The binder covers a patch of strands and adjoining loops on a KOW domain-containing protein from a marine sediment metagenome. All structures and binding outcomes here come from computation, and none has been measured.

Target sequence: MLEIAPASEFKLRPGMLVLGKVNHTQVPGKISRITRGEVVVDFSGTGYGFTKAMRRRNLQVVLTRKARII

Starting binder, a 91-residue minibinder: SRIKREGLQHLDEVIASLEKNGYGSKKNRLYQEVKAVRRDLKKGLISIGEAWIRLSFAYIEFEDQINAEVKAVMRKAINWLNIKAKELANQ

The binder's third helix lies across target L19, P28 and their strand neighbors, while its fourth meets the target loop carrying T46 and Y48. Each candidate makes replacements in the current lead, which at first is the starting binder.

Binder I53, in helix 3, rests on target L19 and P28. Is the I53→F candidate expected to keep, gain or lose binding?

Prediction: Likely to lose binding, so isoleucine stays. No reliable bound arrangement emerges. Phenylalanine is also hydrophobic, but its broad ring may fit this spot poorly.

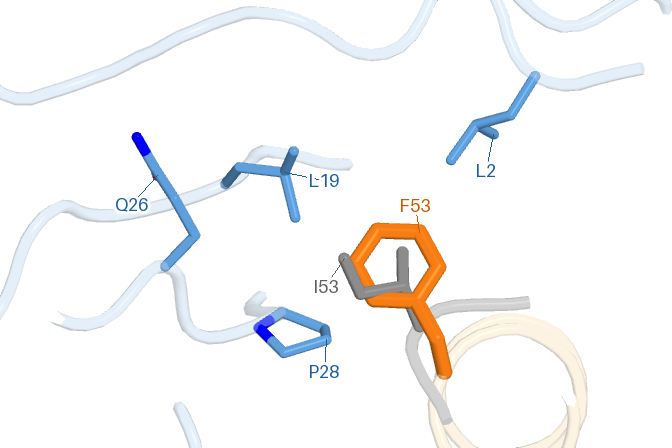
Binder I53→F near target L19 and P28, with the old side chain gray, the new one orange and target residues blue. Each close-up shows one of several predicted models, with close polar atoms joined by dashes; the discussion ignores those that don't recur across predictions.

Binder E61, in helix 3, has no lasting target contact. Is it correct to say that E61→T outperforms the current lead?

Prediction: No, the two are about on par, and E61 stays. Threonine touches target I70, apparently to little effect.

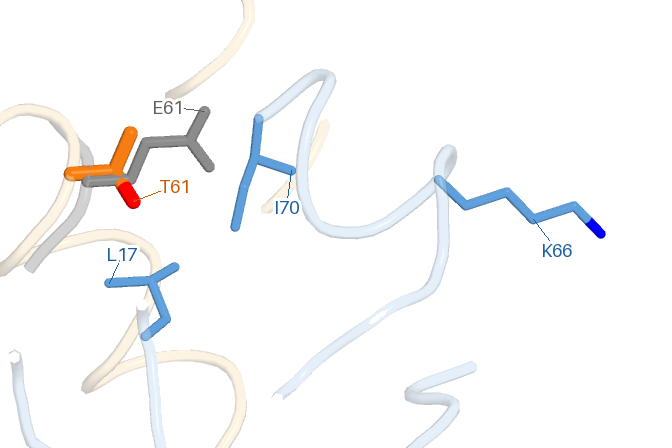
Binder E61→T near target L17, K66 and I70.

Binder E63, in the loop after helix 3, makes no steady contact with the target. True or false: E63→R would favor binding.

Prediction: True, by a large margin, and this becomes the current lead. Arginine forms a salt bridge with target D42 and hydrogen bonds to target S44, including its backbone. The gain probably comes from replacing a negative charge near an aspartate with a long, positive hydrogen-bond donor.

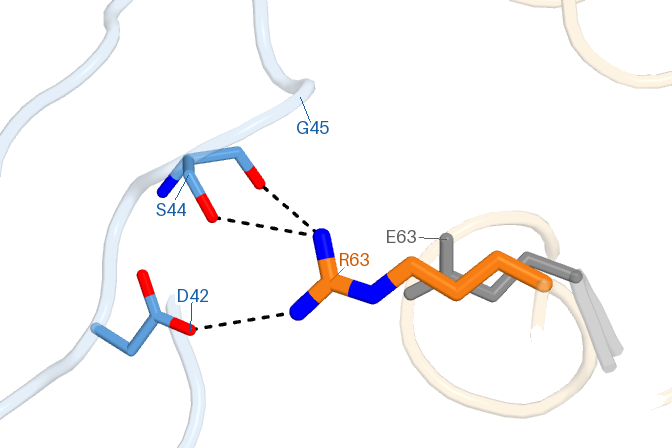
Binder E63→R near target D42, S44 and G45.

Binder F57, in helix 3, spreads over target L2, L17, V18, L19, P28 and V62. Should I prioritize F57→M?

Prediction: No, binding falls, and F57 stays. Methionine loses target L2 and L17. Binder I60 and E61 pick up target L17, but binder R63 drops a hydrogen bond to target S44. A flexible, unbranched side chain may sit less firmly on this hydrophobic patch.

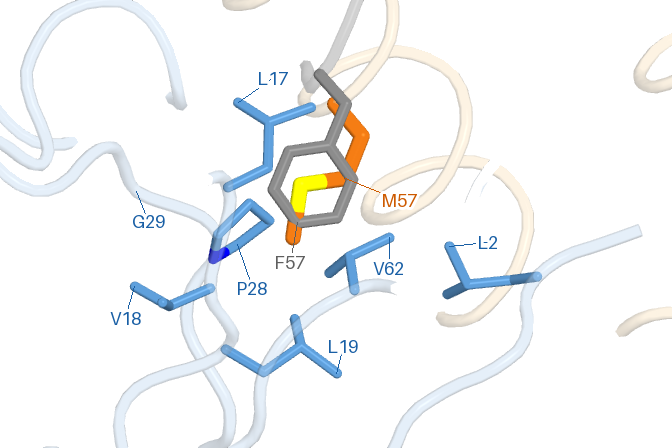
Binder F57→M near target L2, L17, L19, P28 and V62.

Binder R29, in helix 2, lies against target A67 and R68, while binder E50, in helix 3, has no steady partner. What is expected of binding with R29→E/E50→M?

Prediction: A likely gain, and both replacements enter the current lead. E29 holds no steady contact, M50 grazes target L2, and binder E61 gains a salt bridge with target R65. Removing a positive charge near the target's basic tail could help, as could a greasier side chain near target L2, but their effects cannot be separated.

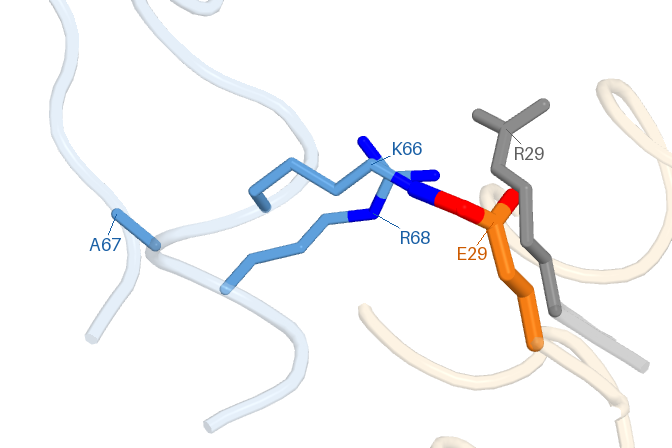
Binder R29→E near target K66, A67 and R68.

Binder F57 still covers the hydrophobic patch around target L19, P28 and V62. Does F57→P outperform the current lead?

Prediction: No, it underperforms badly and is dropped. The complex cannot be modelled with confidence. Proline lacks a backbone amide hydrogen and probably distorts the main binding helix.

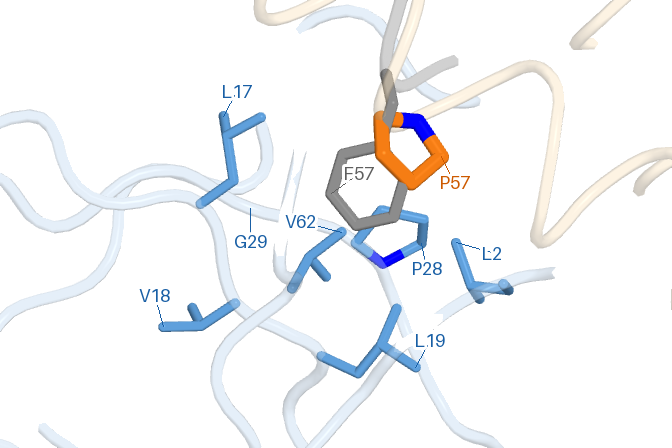
Binder F57→P near target L2, L17, L19, P28 and V62.

Binder K86, in helix 4, leans on target Y48 and hydrogen bonds to it. True or false: K86→R would favor binding.

Prediction: True, and R86 joins the current lead. Arginine hydrogen bonds to target T25 instead, while binder N82 settles against target Y48. The charge is unchanged, so arginine's reach and wider hydrogen-bonding group may explain the gain.

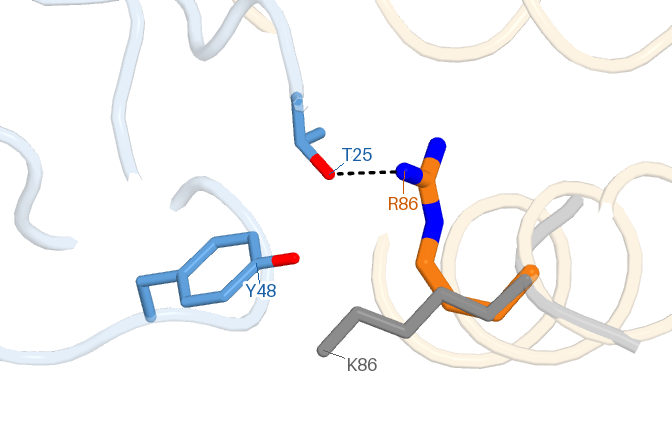
Binder K86→R near target T25 and Y48.

Binder I3 in helix 1 and L45 in a loop have no steady target contacts, while binder R63 engages target D42 and S44. Should I prioritize I3→V/L45→K/R63→E?

Prediction: No, binding falls sharply, and none is kept. None of the new side chains holds on to the target. Losing the arginine is the likeliest cause, since this reverses the earlier E63→R gain, though the other replacements may contribute.

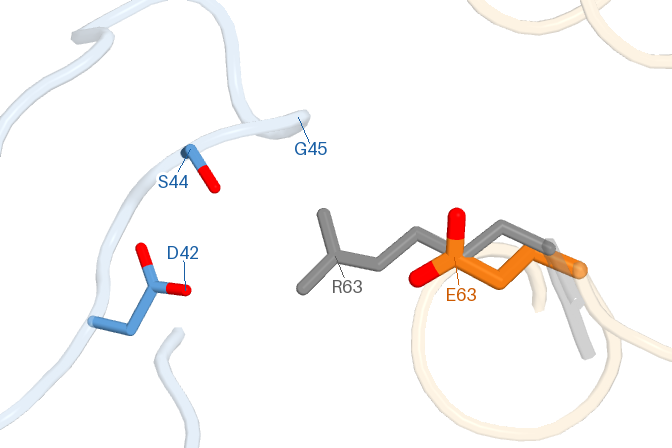
Binder R63→E near target D42, S44 and G45.

Binder A36, in helix 2, makes no regular contact with the target. Would A36→S keep, gain or lose binding?

Prediction: Likely to keep it, and the current lead is unchanged. Serine finds no partner either, so its hydroxyl seems to add little.

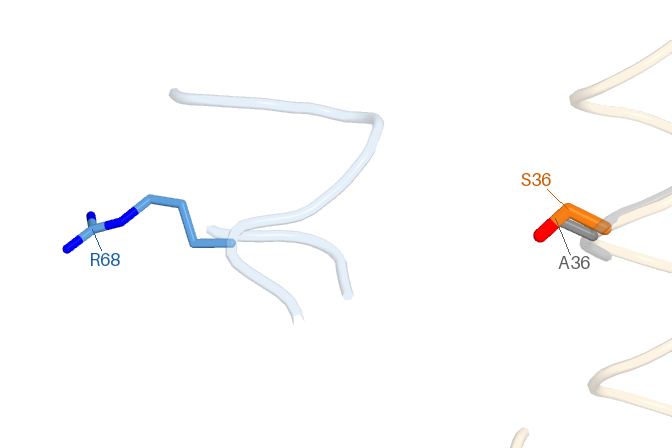
Binder A36→S near target R68.

In helix 3, binder I53 touches target L19 and P28, and binder I60 lies over target P28, G29, K30 and T46. Is it correct that I53→E/I60→Y outperforms the current lead?

Prediction: No, it does far worse, and both isoleucines stay. No dependable complex is obtained. A charge against hydrophobic surface or a large ring against the target strand could each be responsible.

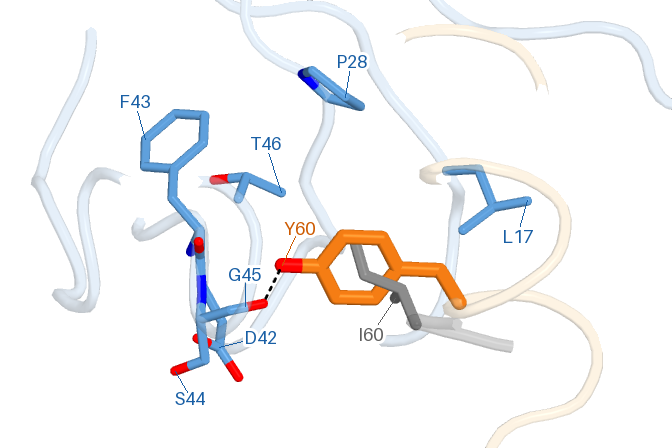
Binder I60→Y near target L17, P28, D42 and T46.

Binder Y59, in helix 3, rests on target G45, and binder R63 bonds with target D42 and S44. True or false: Y59→N/R63→N would favor binding.

Prediction: False, it would disfavor binding, and the pair is dropped. N59 hydrogen bonds to the backbone of target G45, but N63, short and neutral, has no steady partner. The new bond probably cannot repay the loss of the arginine's interactions and the tyrosine's packing.

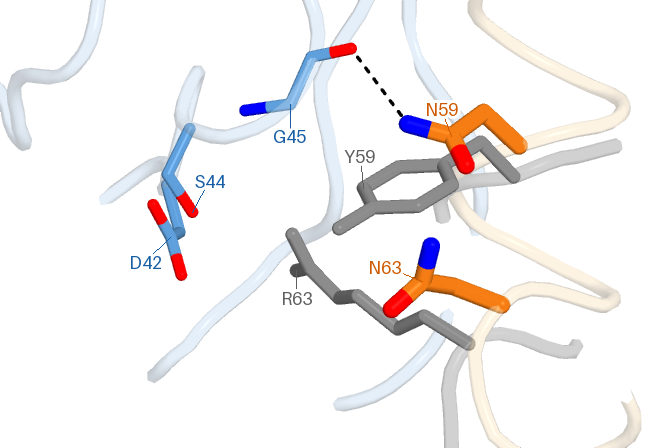
Binder Y59→N/R63→N near target D42, S44 and G45.

In the current lead's model, binder E29 now forms a salt bridge with target K66, and binder I78, in helix 4, touches target T46. Is E29→Y/I78→Y worth prioritizing?

Prediction: No, binding drops steeply, and neither is kept. The binder's placement becomes uncertain. Tyrosine cannot make the salt bridge at 29 and may crowd the target loop at 78, and either could matter.

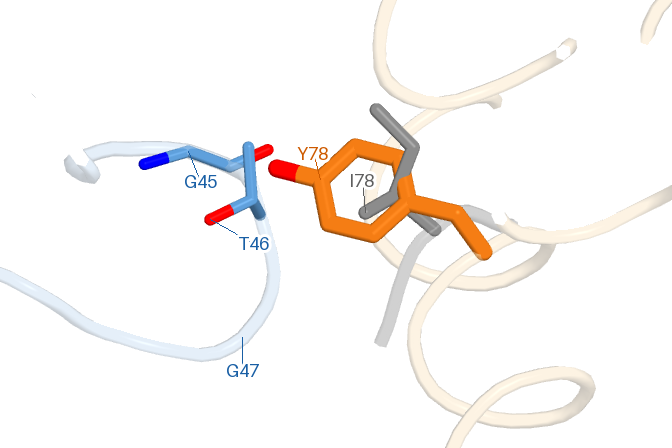
Binder I78→Y near target G45, T46 and G47.

Binder N82, in helix 4, sits against target Y48. How is binding expected to respond to N82→F?

Prediction: It is likely to weaken, so N82 stays. The ring touches target G47 as well as Y48, while target T46 gains a contact with binder W52 and loses one with binder I60. The extra bulk may shift how the binder sits on this loop.

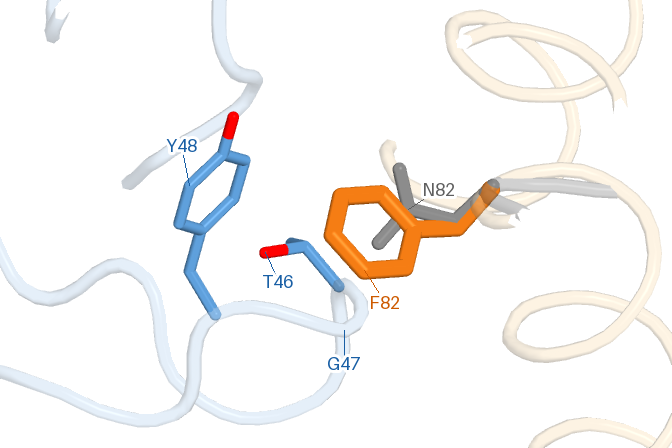
Binder N82→F near target T46, G47 and Y48.

Binder S56, in helix 3, is nestled against target P28 and T46. Would S56→Q outperform the current lead?

Prediction: No, it falls far behind, and serine stays. No convincing bound structure results. The two proteins probably approach too closely here to admit a longer side chain.

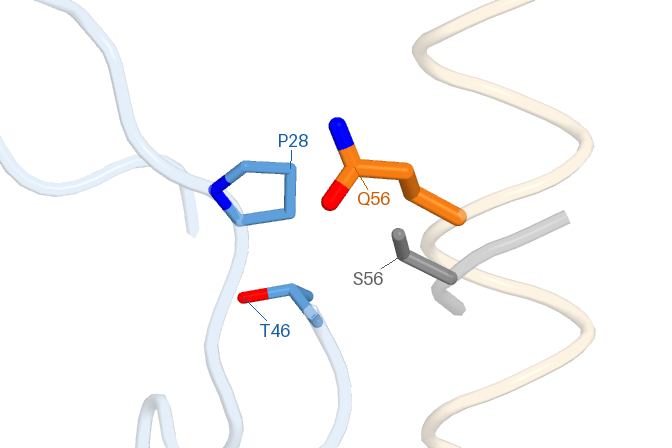
Binder S56→Q near target P28 and T46.

Binder E33, in helix 2, brushes target R65 and K66, binder F57 covers the hydrophobic patch, and binder Q65, in a loop, has no steady partner. True or false: E33→A/F57→L/Q65→K would favor binding.

Prediction: True, and all three enter the current lead. A33 and K65 make no lasting contacts, and L57 touches only target P28 and V62. Binder E61 gains target L17, while binder I53 loses target L19 and binder I60 loses target T46. These contacts do not explain the gain, and no single replacement can be credited, but position 57 evidently need not be aromatic.

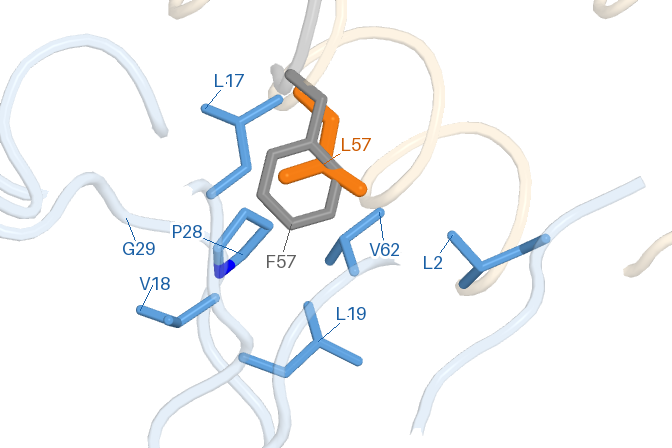
Binder F57→L near target L2, L17, L19, P28 and V62.

Binder R54, in helix 3, lies against target L2. Should R54→T be a priority?

Prediction: There is no particular reason, as binding is about unchanged, and R54 stays. Threonine gives up the contact, which suggests that it contributes little.

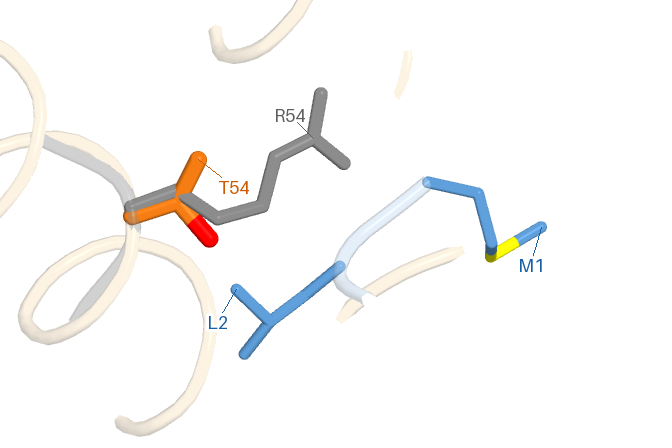
Binder R54→T near target M1 and L2.

Binder I53 now rests on target P28 alone. Is I53→L expected to keep, gain or lose binding?

Prediction: Likely to lose a great deal, so I53 stays. Leucine trades target P28 for L2 and L19. Binder L57 gains target L19 and binder I60 regains target T46, but binder W52 loses target T25 and binder N82 loses target Y48. Leucine is the same size as isoleucine, so the different branching probably changes how the helix seats.

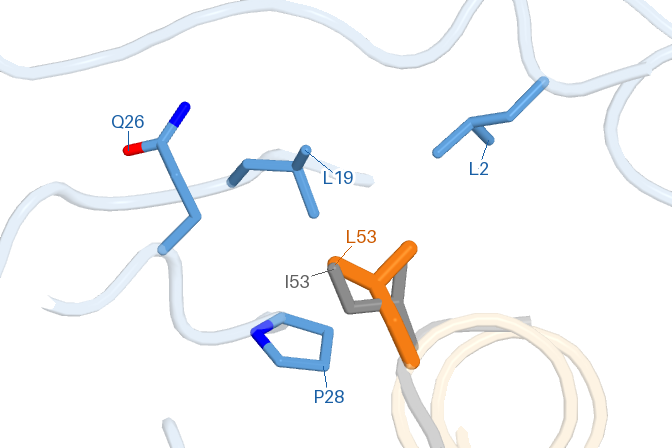
Binder I53→L near target L2, L19, Q26 and P28.

The best design overall carries R29→E/E33→A/E50→M/F57→L/E63→R/Q65→K/K86→R. It is predicted to bind far better than the starting binder, with a confidently modelled interface.

Final sequence: SRIKREGLQHLDEVIASLEKNGYGSKKNELYQAVKAVRRDLKKGLISIGMAWIRLSLAYIEFRDKINAEVKAVMRKAINWLNIKARELANQ

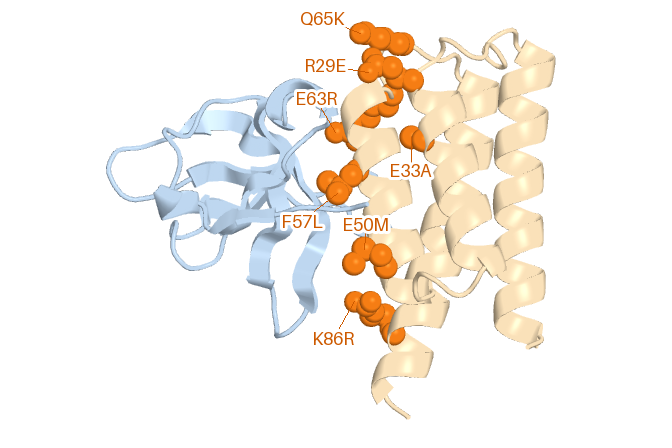
The final complex, with the target pale blue, the binder pale orange and side chains that differ from the start as orange spheres.

The predictions favor a closely fitted helix 3 over target P28, which binder W52, I53, S56, L57 and I60 all touch. They favor isoleucine at 53, a small residue at 56, and phenylalanine or leucine at 57, with leucine tested only alongside other replacements. Binder W52, never varied, also covers target T25, V27 and Y48 and hydrogen bonds to the backbone of target T46. Binder Y59, I60 and I78 add packing, though they were changed only in combinations.

Beside this core, the clearest predicted gain comes from arginine at binder 63, facing target D42 and S44. In helix 4, asparagine is preferred to phenylalanine at 82, and arginine to lysine at 86, although the R86 hydrogen bond is not seen in the final model. Binder positions 36, 54 and 61 tolerate the replacements tried. The predictions argue against losing the positive charge at 63, putting proline or methionine at 57, enlarging 56, or reshaping 53, even with another hydrophobic side chain.